# Editing a nanobody against a Solirubrobacter 8-oxo-dGTP diphosphatase

This site on the 8-oxo-dGTP diphosphatase from Solirubrobacter mixes exposed hydrophobic side chains with charged ones, most of them acidic. A binder has to cover the greasy patches while offering polar partners to the groups it takes out of water.

Target sequence: MSAIASTRRTLRVARALVESDGCVLLVRRAAWDSLPGQWELPGGKIDRGERVLEGLAREVEEETGLMLADARHVSAREMISPRGNLVREHVYGAGAIGTVTLSDEHDAYAWVEDPFALELTDSAAAAFSLAS

Starting nanobody (VHH): QVQLVESGGGLVQAGGSLRLSCTASGRTSSIRYMAWFRQAPGKEREFLATVNWKFGTTYYMDSVKGRFTISRDKGKNTVYLQMDSLKPEDTAVYYCTALTFDGYWEHYWGQGTQVTVSS

Backbone model:
């Protein structure tokens, strides 16, 4: 059986692997959101007309107050969202400048040596395995 | 630079088991995570499992949880994938990957090893 969407939209998403002193930054999804209490990498959807890194930097600053430093593309992958959209997700490795101040999208943050000690979203866990 | 070589693939009957190995060489002290992916003909690459190299903690996708086990031996610079209760749907090329950090993140892939599960 064929299920082809004639007007499929490609959503672009970017996530930041922010490293500091052997730790990576994770943020916990707020209680009102889908997958509440699960941990993810900062980042999000890239707006129409943005370059991927520009959008990532904006999302990270909006969510955490941090400015990305020395960002470098690590991988990208494609997937189909639960709603049937094609999603192209990019991962960038980076440092950061500033102190974490969360937006209301997240209710906790952590700098961790072992992200797998936290309850990660599937997307966040995949970022540590990375496809390019 | 890190080089990855997978081994252990082959032909196995449904319900059987295989253990894949992936040995890393080069700048192996920079390895932070190792993982397994697979790709069946005509399908997208599928992430399966990853291990934190330092702590040995693991993460599995639901599709393989309970059937596949990732583990590592730091002394041999080797990650393993133990695959149990194999199904014809597990037929694919299996790839080892490494995520390294030594000032910046880098991602490496092995060449892959074929696993074929006959009914």
């Amino acid at each position: 059986m064929s299920a082809i969407a004639s007007t499929r939209r490609t959503l672009r998403v970017a996530r930041a692997l922010v490293e500091s002193d052997g730790c990576v930054l994770l943020v916990r999804r707020a209680a009102w959101d889908s997958l509440p209490g699960q941990w993810e990498l900062p980042g999000g959807k890239i707006d129409r007309g943005e370059r991927v890194l520009e959008g990532l930097a904006r999302e990270v600053e909006e969510e955490t107050g941090l400015m990305l430093a020395d960002a470098r593309h690590v991988s990208a992958r494609e997937m189909i969202s639960p709603r049937g959209n094609l999603v192209r997700e990019h991962v960038y490795g980076a440092g950061a400048i500033g102190t974490v101040t969360l937006s209301d999208e997240h209710d906790a943050y952590a700098w961790v040596e072992d992200p797998f000690a936290l309850e990660l979203t599937d997307s966040a866990a995949a970022a540590f395995s990375l496809a390019s | 630079q890190v080089q990855l070589v997978e081994s252990g693939g082959g032909l196995v009957q449904a319900g059987g088991s295989l253990r894949l190995s992936c040995t890393a060489s080069g700048r192996t002290s920079s390895i932070r995570y190792m993982a397994w992916f697979r790709q069946a003909p005509g399908k997208e690459r599928e992430f399966l499992a990853t291990v934190n190299w330092k702590f040995g903690t693991t993460y599995y996708m639901d599709s393989v949880k309970g059937r596949f086990t990732i583990s590592r031996d730091k002394g041999k610079n080797t990650v393993y994938l133990q695959m149990d209760s194999l199904k014809p749907e597990d037929t694919a090329v299996y790839y080892c990957t490494a995520l390294t950090f030594d000032g910046y993140w880098e991602h490496y892939w092995g060449q892959g090893t074929q696993v074929t599960v006959s009914s």

All structures, and all gains or losses in binding, were computed rather than measured. Each mutant was built on the running best, initially the starting nanobody. Edited residues are always the binder's, and numbering is sequential along each chain instead of following an antibody scheme.

## R32N/T57K

R32 in CDR1 grazed target E19 and G22, while T57 in CDR2 lay against target D114 and hydrogen-bonded to it. Predicted binding strength for this mutant was far lower than for the running best.

No reliable pose emerged. Lysine might seem a good partner for aspartate, but it may have been too long to replace threonine's close hydrogen bond. R32N could also have contributed.

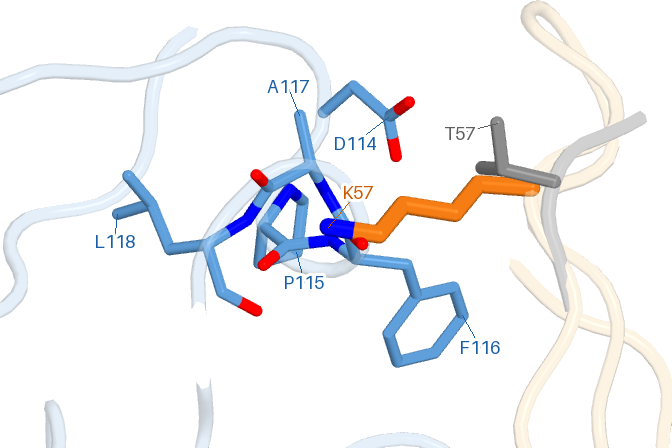
T57K overlaid on the earlier pose near target D114 and F116, with the old side chain gray, the new one orange and target residues blue. The close-ups each come from a single predicted structure, whose polar contacts are dashed; the text follows the consensus of the predictions, so the two can differ.

## L99Y/F101R

In CDR3, L99 rested on target F128, and F101 on target E19. The mutant was predicted to bind far more loosely than the running best.

Its placement was uncertain. Arginine could in principle pair with target E19, but crowding at position 99 or loss of the F101 ring may have outweighed that.

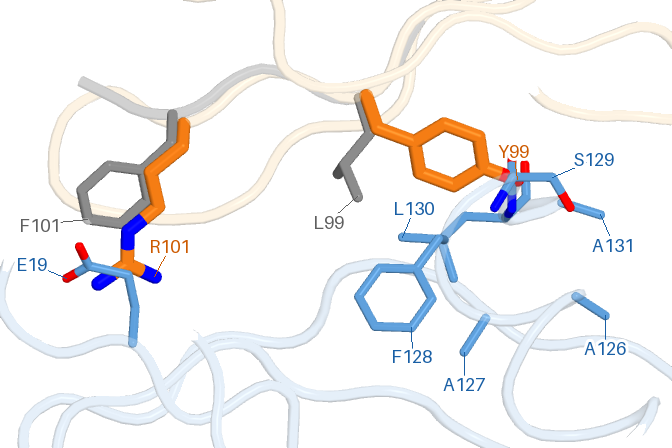
L99Y/F101R overlaid on the earlier pose near target E19 and F128.

## W105Y/E106Q

W105 in CDR3 covered target L17, E19, V24 and G93, and E106 formed a salt bridge with target R72. With these edits, the modelled grip was about the same, and neither was kept.

Y105 touched target L17 and V74 and hydrogen-bonded to E19, while Q106 made no lasting contact. The new bond may have offset the lost salt bridge, or neither mattered much.

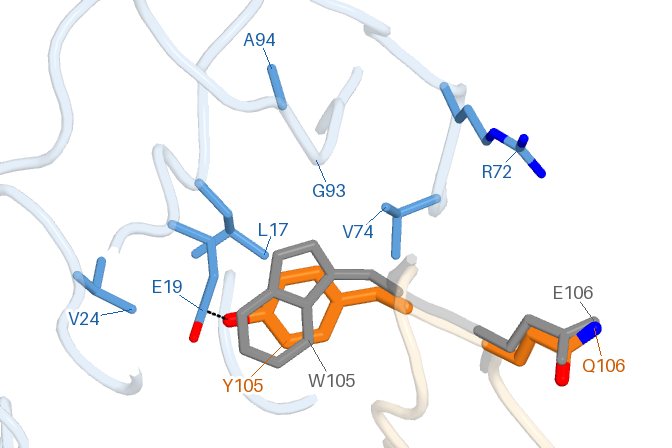
W105Y/E106Q beside target L17, E19, R72 and V74.

## T57W/W105F

These edits replaced T57, a hydrogen-bond partner of target D114, and W105, which lay over target L17, E19, V24 and G93. Computed binding fell far below that of the running best.

The complex could not be modelled confidently. Tryptophan was possibly too bulky beside target D114, and phenylalanine offered a smaller ring with no hydrogen-bond donor.

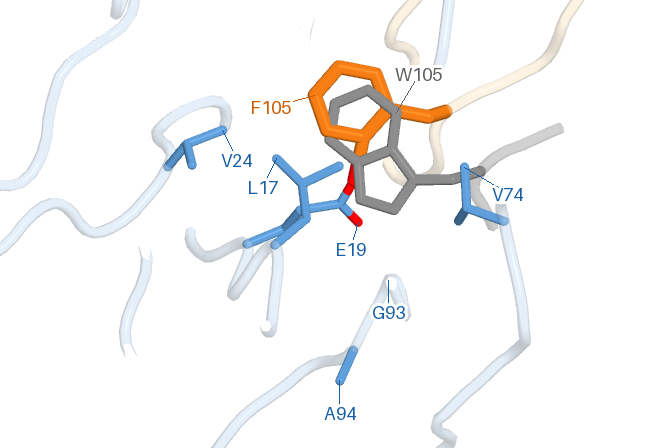
W105F among target L17, E19, V24 and G93.

## T57Y/F101Y

Tyrosines replaced T57, bonded to target D114, and F101, next to target E19. A far looser complex than the running best was predicted.

No dependable contacts could be assigned. Tyrosine holds its hydroxyl much farther from the backbone than threonine does, perhaps overshooting target D114, though F101Y may share the blame.

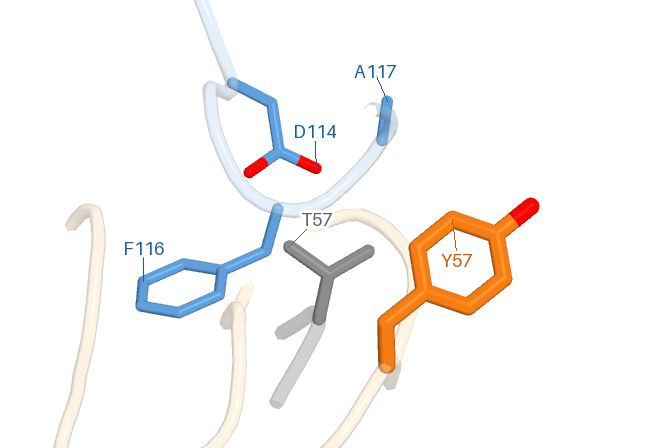
T57Y near target D114, F116 and A117.

## Y33F/Y104R

Y33 in CDR1 sat against target P115, F116 and F128, and Y104 in CDR3 leaned on target R72. With these edits, the binder was expected to hold about as well as before, and the running best stood.

F33 kept the same contacts, suggesting that the hydroxyl was dispensable. R104 still touched target R72 despite their like charges, with no evident net cost.

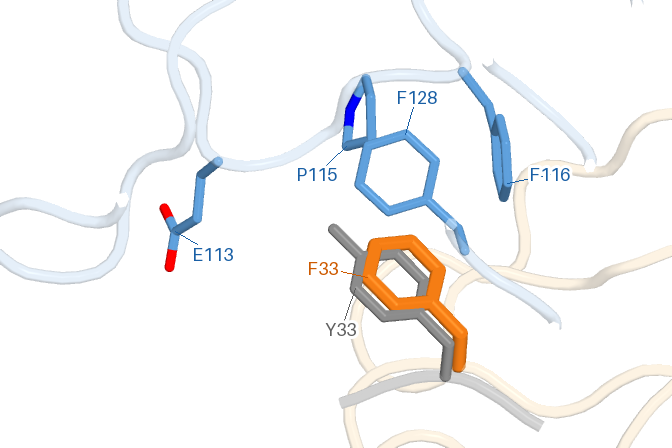
Y33F against target P115, F116 and F128.

## T50E/H107T

T50 in CDR2 touched target F116. H107 in CDR3 contacted target L130 and A131 and hydrogen-bonded to the L130 backbone. Predicted affinity was far below that of the running best.

The mutant found no convincing pose. Burying a carboxylate against target F116 would plausibly be costly, but the effect of H107T was not separated.

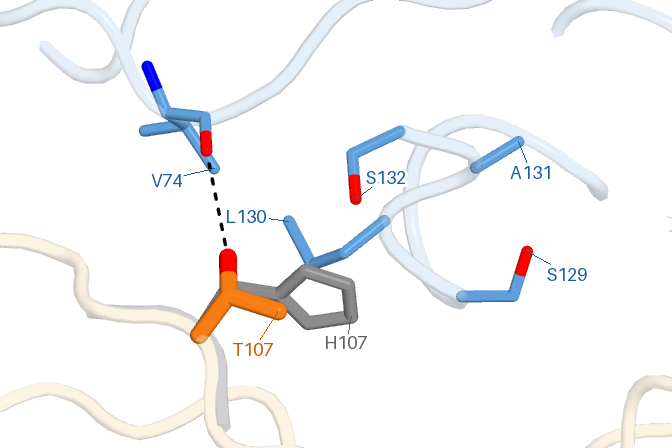
H107T near target L130 and A131.

## Y33L/K54H

Y33 met target P115, F116 and F128, while K54 in CDR2 formed a salt bridge with target E113. The mutant was computed to be much looser than the running best.

Its binding geometry was unresolved. Histidine, shorter than lysine and mostly neutral, probably could not sustain the salt bridge, and leucine may also have fitted poorly.

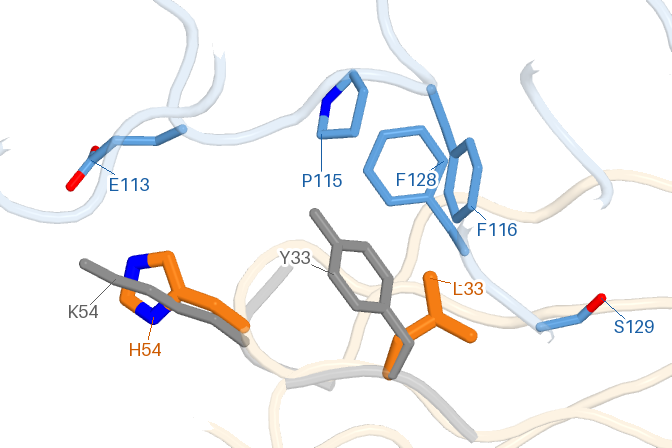
Y33L/K54H overlaid on the earlier pose near target E113, F116 and F128.

## Y33N/W105Y

Two large rings were replaced: Y33, on target P115, F116 and F128, and W105, on target L17, E19, V24 and G93. With these edits, the binder was predicted to grip better, and it became the running best.

N33 touched only target F116. Y105 contacted target L17, E19, V74 and G93 and again hydrogen-bonded to E19. Elsewhere, binder F47, N52 and T57 gained packing against target A125, D114 and F116, respectively. Smaller side chains may have let the nanobody settle closer, although neither edit was tested alone.

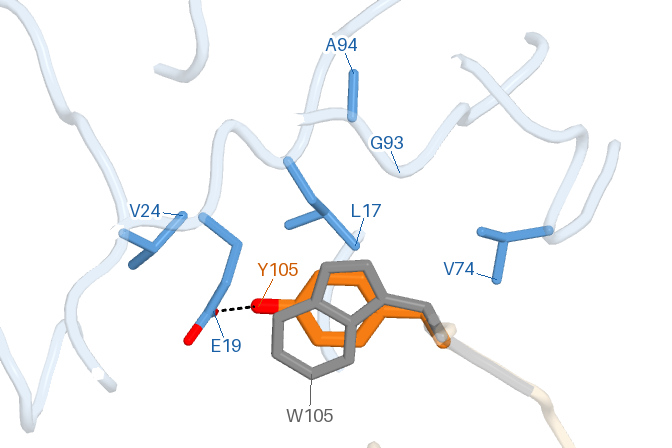
W105Y among target L17, E19, V74 and G93.

## N33F/L99F

In the new running best, N33 touched target F116, and L99 lay against target F128 and L130. Modelled binding strength dropped sharply with phenylalanine at both positions.

No trustworthy pose was obtained. F33 had been tolerated earlier, so crowding at position 99 seemed plausible, but the adjusted interface might also have lost room for a ring at 33.

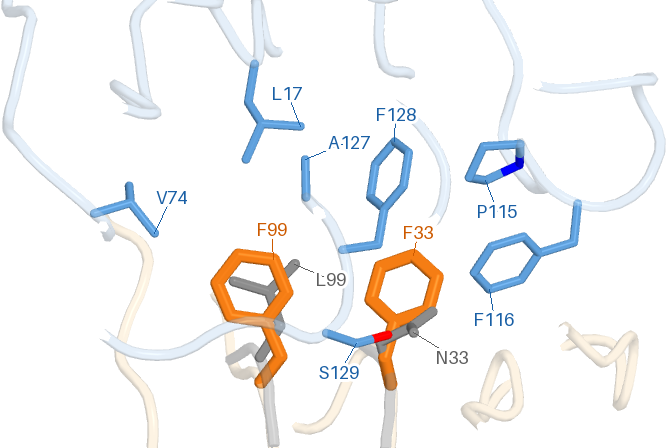
N33F/L99F near target F116 and F128.

## T57V/Y59Q

T57 hydrogen-bonded to target D114 and touched F116. Y59, also in CDR2, hydrogen-bonded to target D122 and lay along F116 and A125. The prediction was for far looser binding than in the running best.

The new contacts were uncertain. Valine keeps threonine's shape without its hydroxyl, and glutamine lacks tyrosine's ring, so the hold on both target aspartates may have suffered.

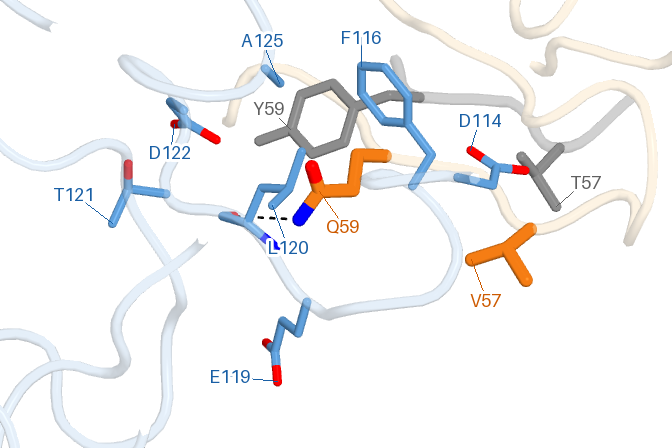
T57V/Y59Q near target D114, F116, D122 and A125.

## T50D/L99A

T50 touched target F116 and by now hydrogen-bonded to target S129, while L99 covered target F128 and L130. With these edits, the computed grip was far worse than that of the running best.

The binder could not be placed reliably. An acid beside target F116 was again suspect, though alanine may also have left a gap over target F128.

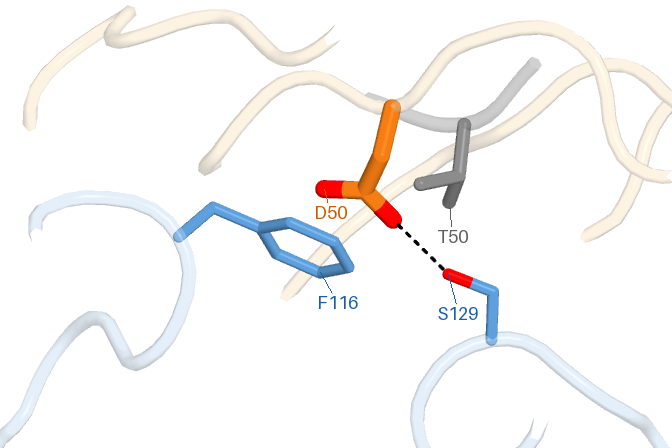
T50D beside target F116 and S129.

## N33F/H107F

N33 contacted target F116. H107 now touched target V74, L130 and S132 and hydrogen-bonded to the V74 backbone. Expected binding strength was far lower than for the running best.

No clear pose resulted. Phenylalanine at 107 cannot make histidine's side-chain hydrogen bond, which may explain the loss, as might the added bulk at 33.

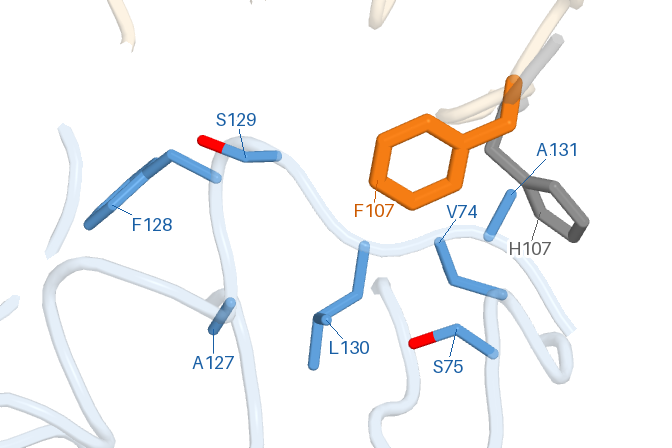
H107F near target V74, L130 and A131.

## T50P/H107S

T50 lay on target F116 and bonded to S129, while H107 bonded to the target V74 backbone and touched L130 and S132. This mutant was predicted to bind far more tightly than the running best, and replaced it.

P50 stayed on target F116 without the S129 bond. S107 hydrogen-bonded to the backbone of target V74 and L130 and touched A131. Binder W109 gained a bond to the target A131 backbone, while binder Y59 lost contact with target F116. Compact, nonpolar proline may suit the aromatic surface, and serine may allow a closer approach to the backbone. Their contributions were not separated.

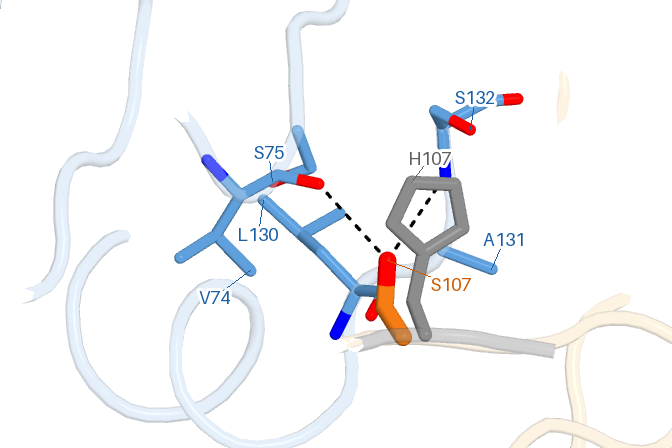
H107S beside target V74, L130 and A131.

## K54Y/L99F

K54 paired with target E113, and L99 rested on target F128. With these edits, the binder was predicted to hold far less well than the running best.

No credible pose was found. Losing the salt bridge, crowding target F128, or both would be consistent with the earlier mutants at these positions.

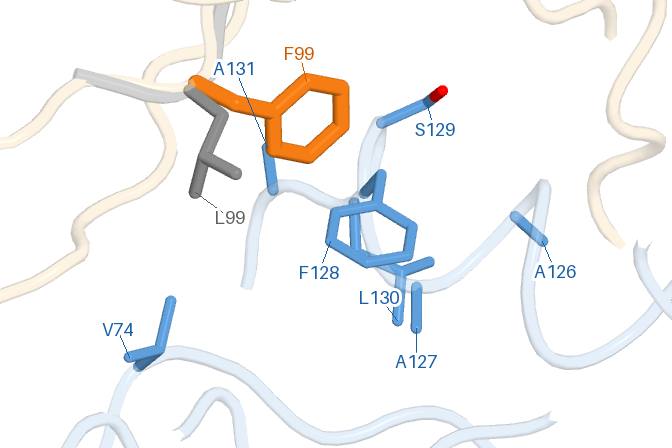
L99F overlaid on the earlier pose near target F128 and L130.

## What this target wants from a binder

The overall best carried Y33N/T50P/W105Y/H107S. It was predicted to bind far better than the starting nanobody, with moderate confidence in the modelled interface.

Final sequence: QVQLVESGGGLVQAGGSLRLSCTASGRTSSIRNMAWFRQAPGKEREFLAPVNWKFGTTYYMDSVKGRFTISRDKGKNTVYLQMDSLKPEDTAVYYCTALTFDGYYESYWGQGTQVTVSS

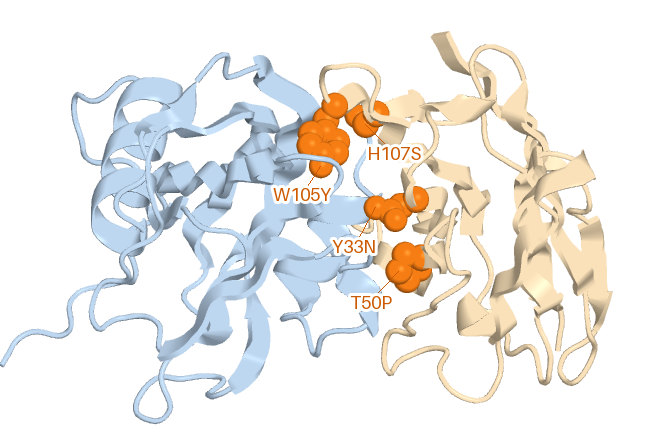
The whole final complex, with the target pale blue, the binder pale orange and the side chains changed from the start as orange spheres.

The predictions favored polar partners for the target's acids: binder K54 for E113, N52 and T57 for D114, Y59 for D122, and R32 and Y105 for E19. Nonpolar cover came from binder L99 on target F128, and from framework F37 and F47 around target A126, S129 and L130.

They also favored compact, uncharged side chains at three binder positions: asparagine at 33 and proline at 50 beside target F116, and serine at 107 to bond with the target backbone.

Mutants were disfavored when they put an acid at binder position 50 or replaced K54, T57, L99 or F101. Because every edit came paired with another, these preferences remain inferences for any single position.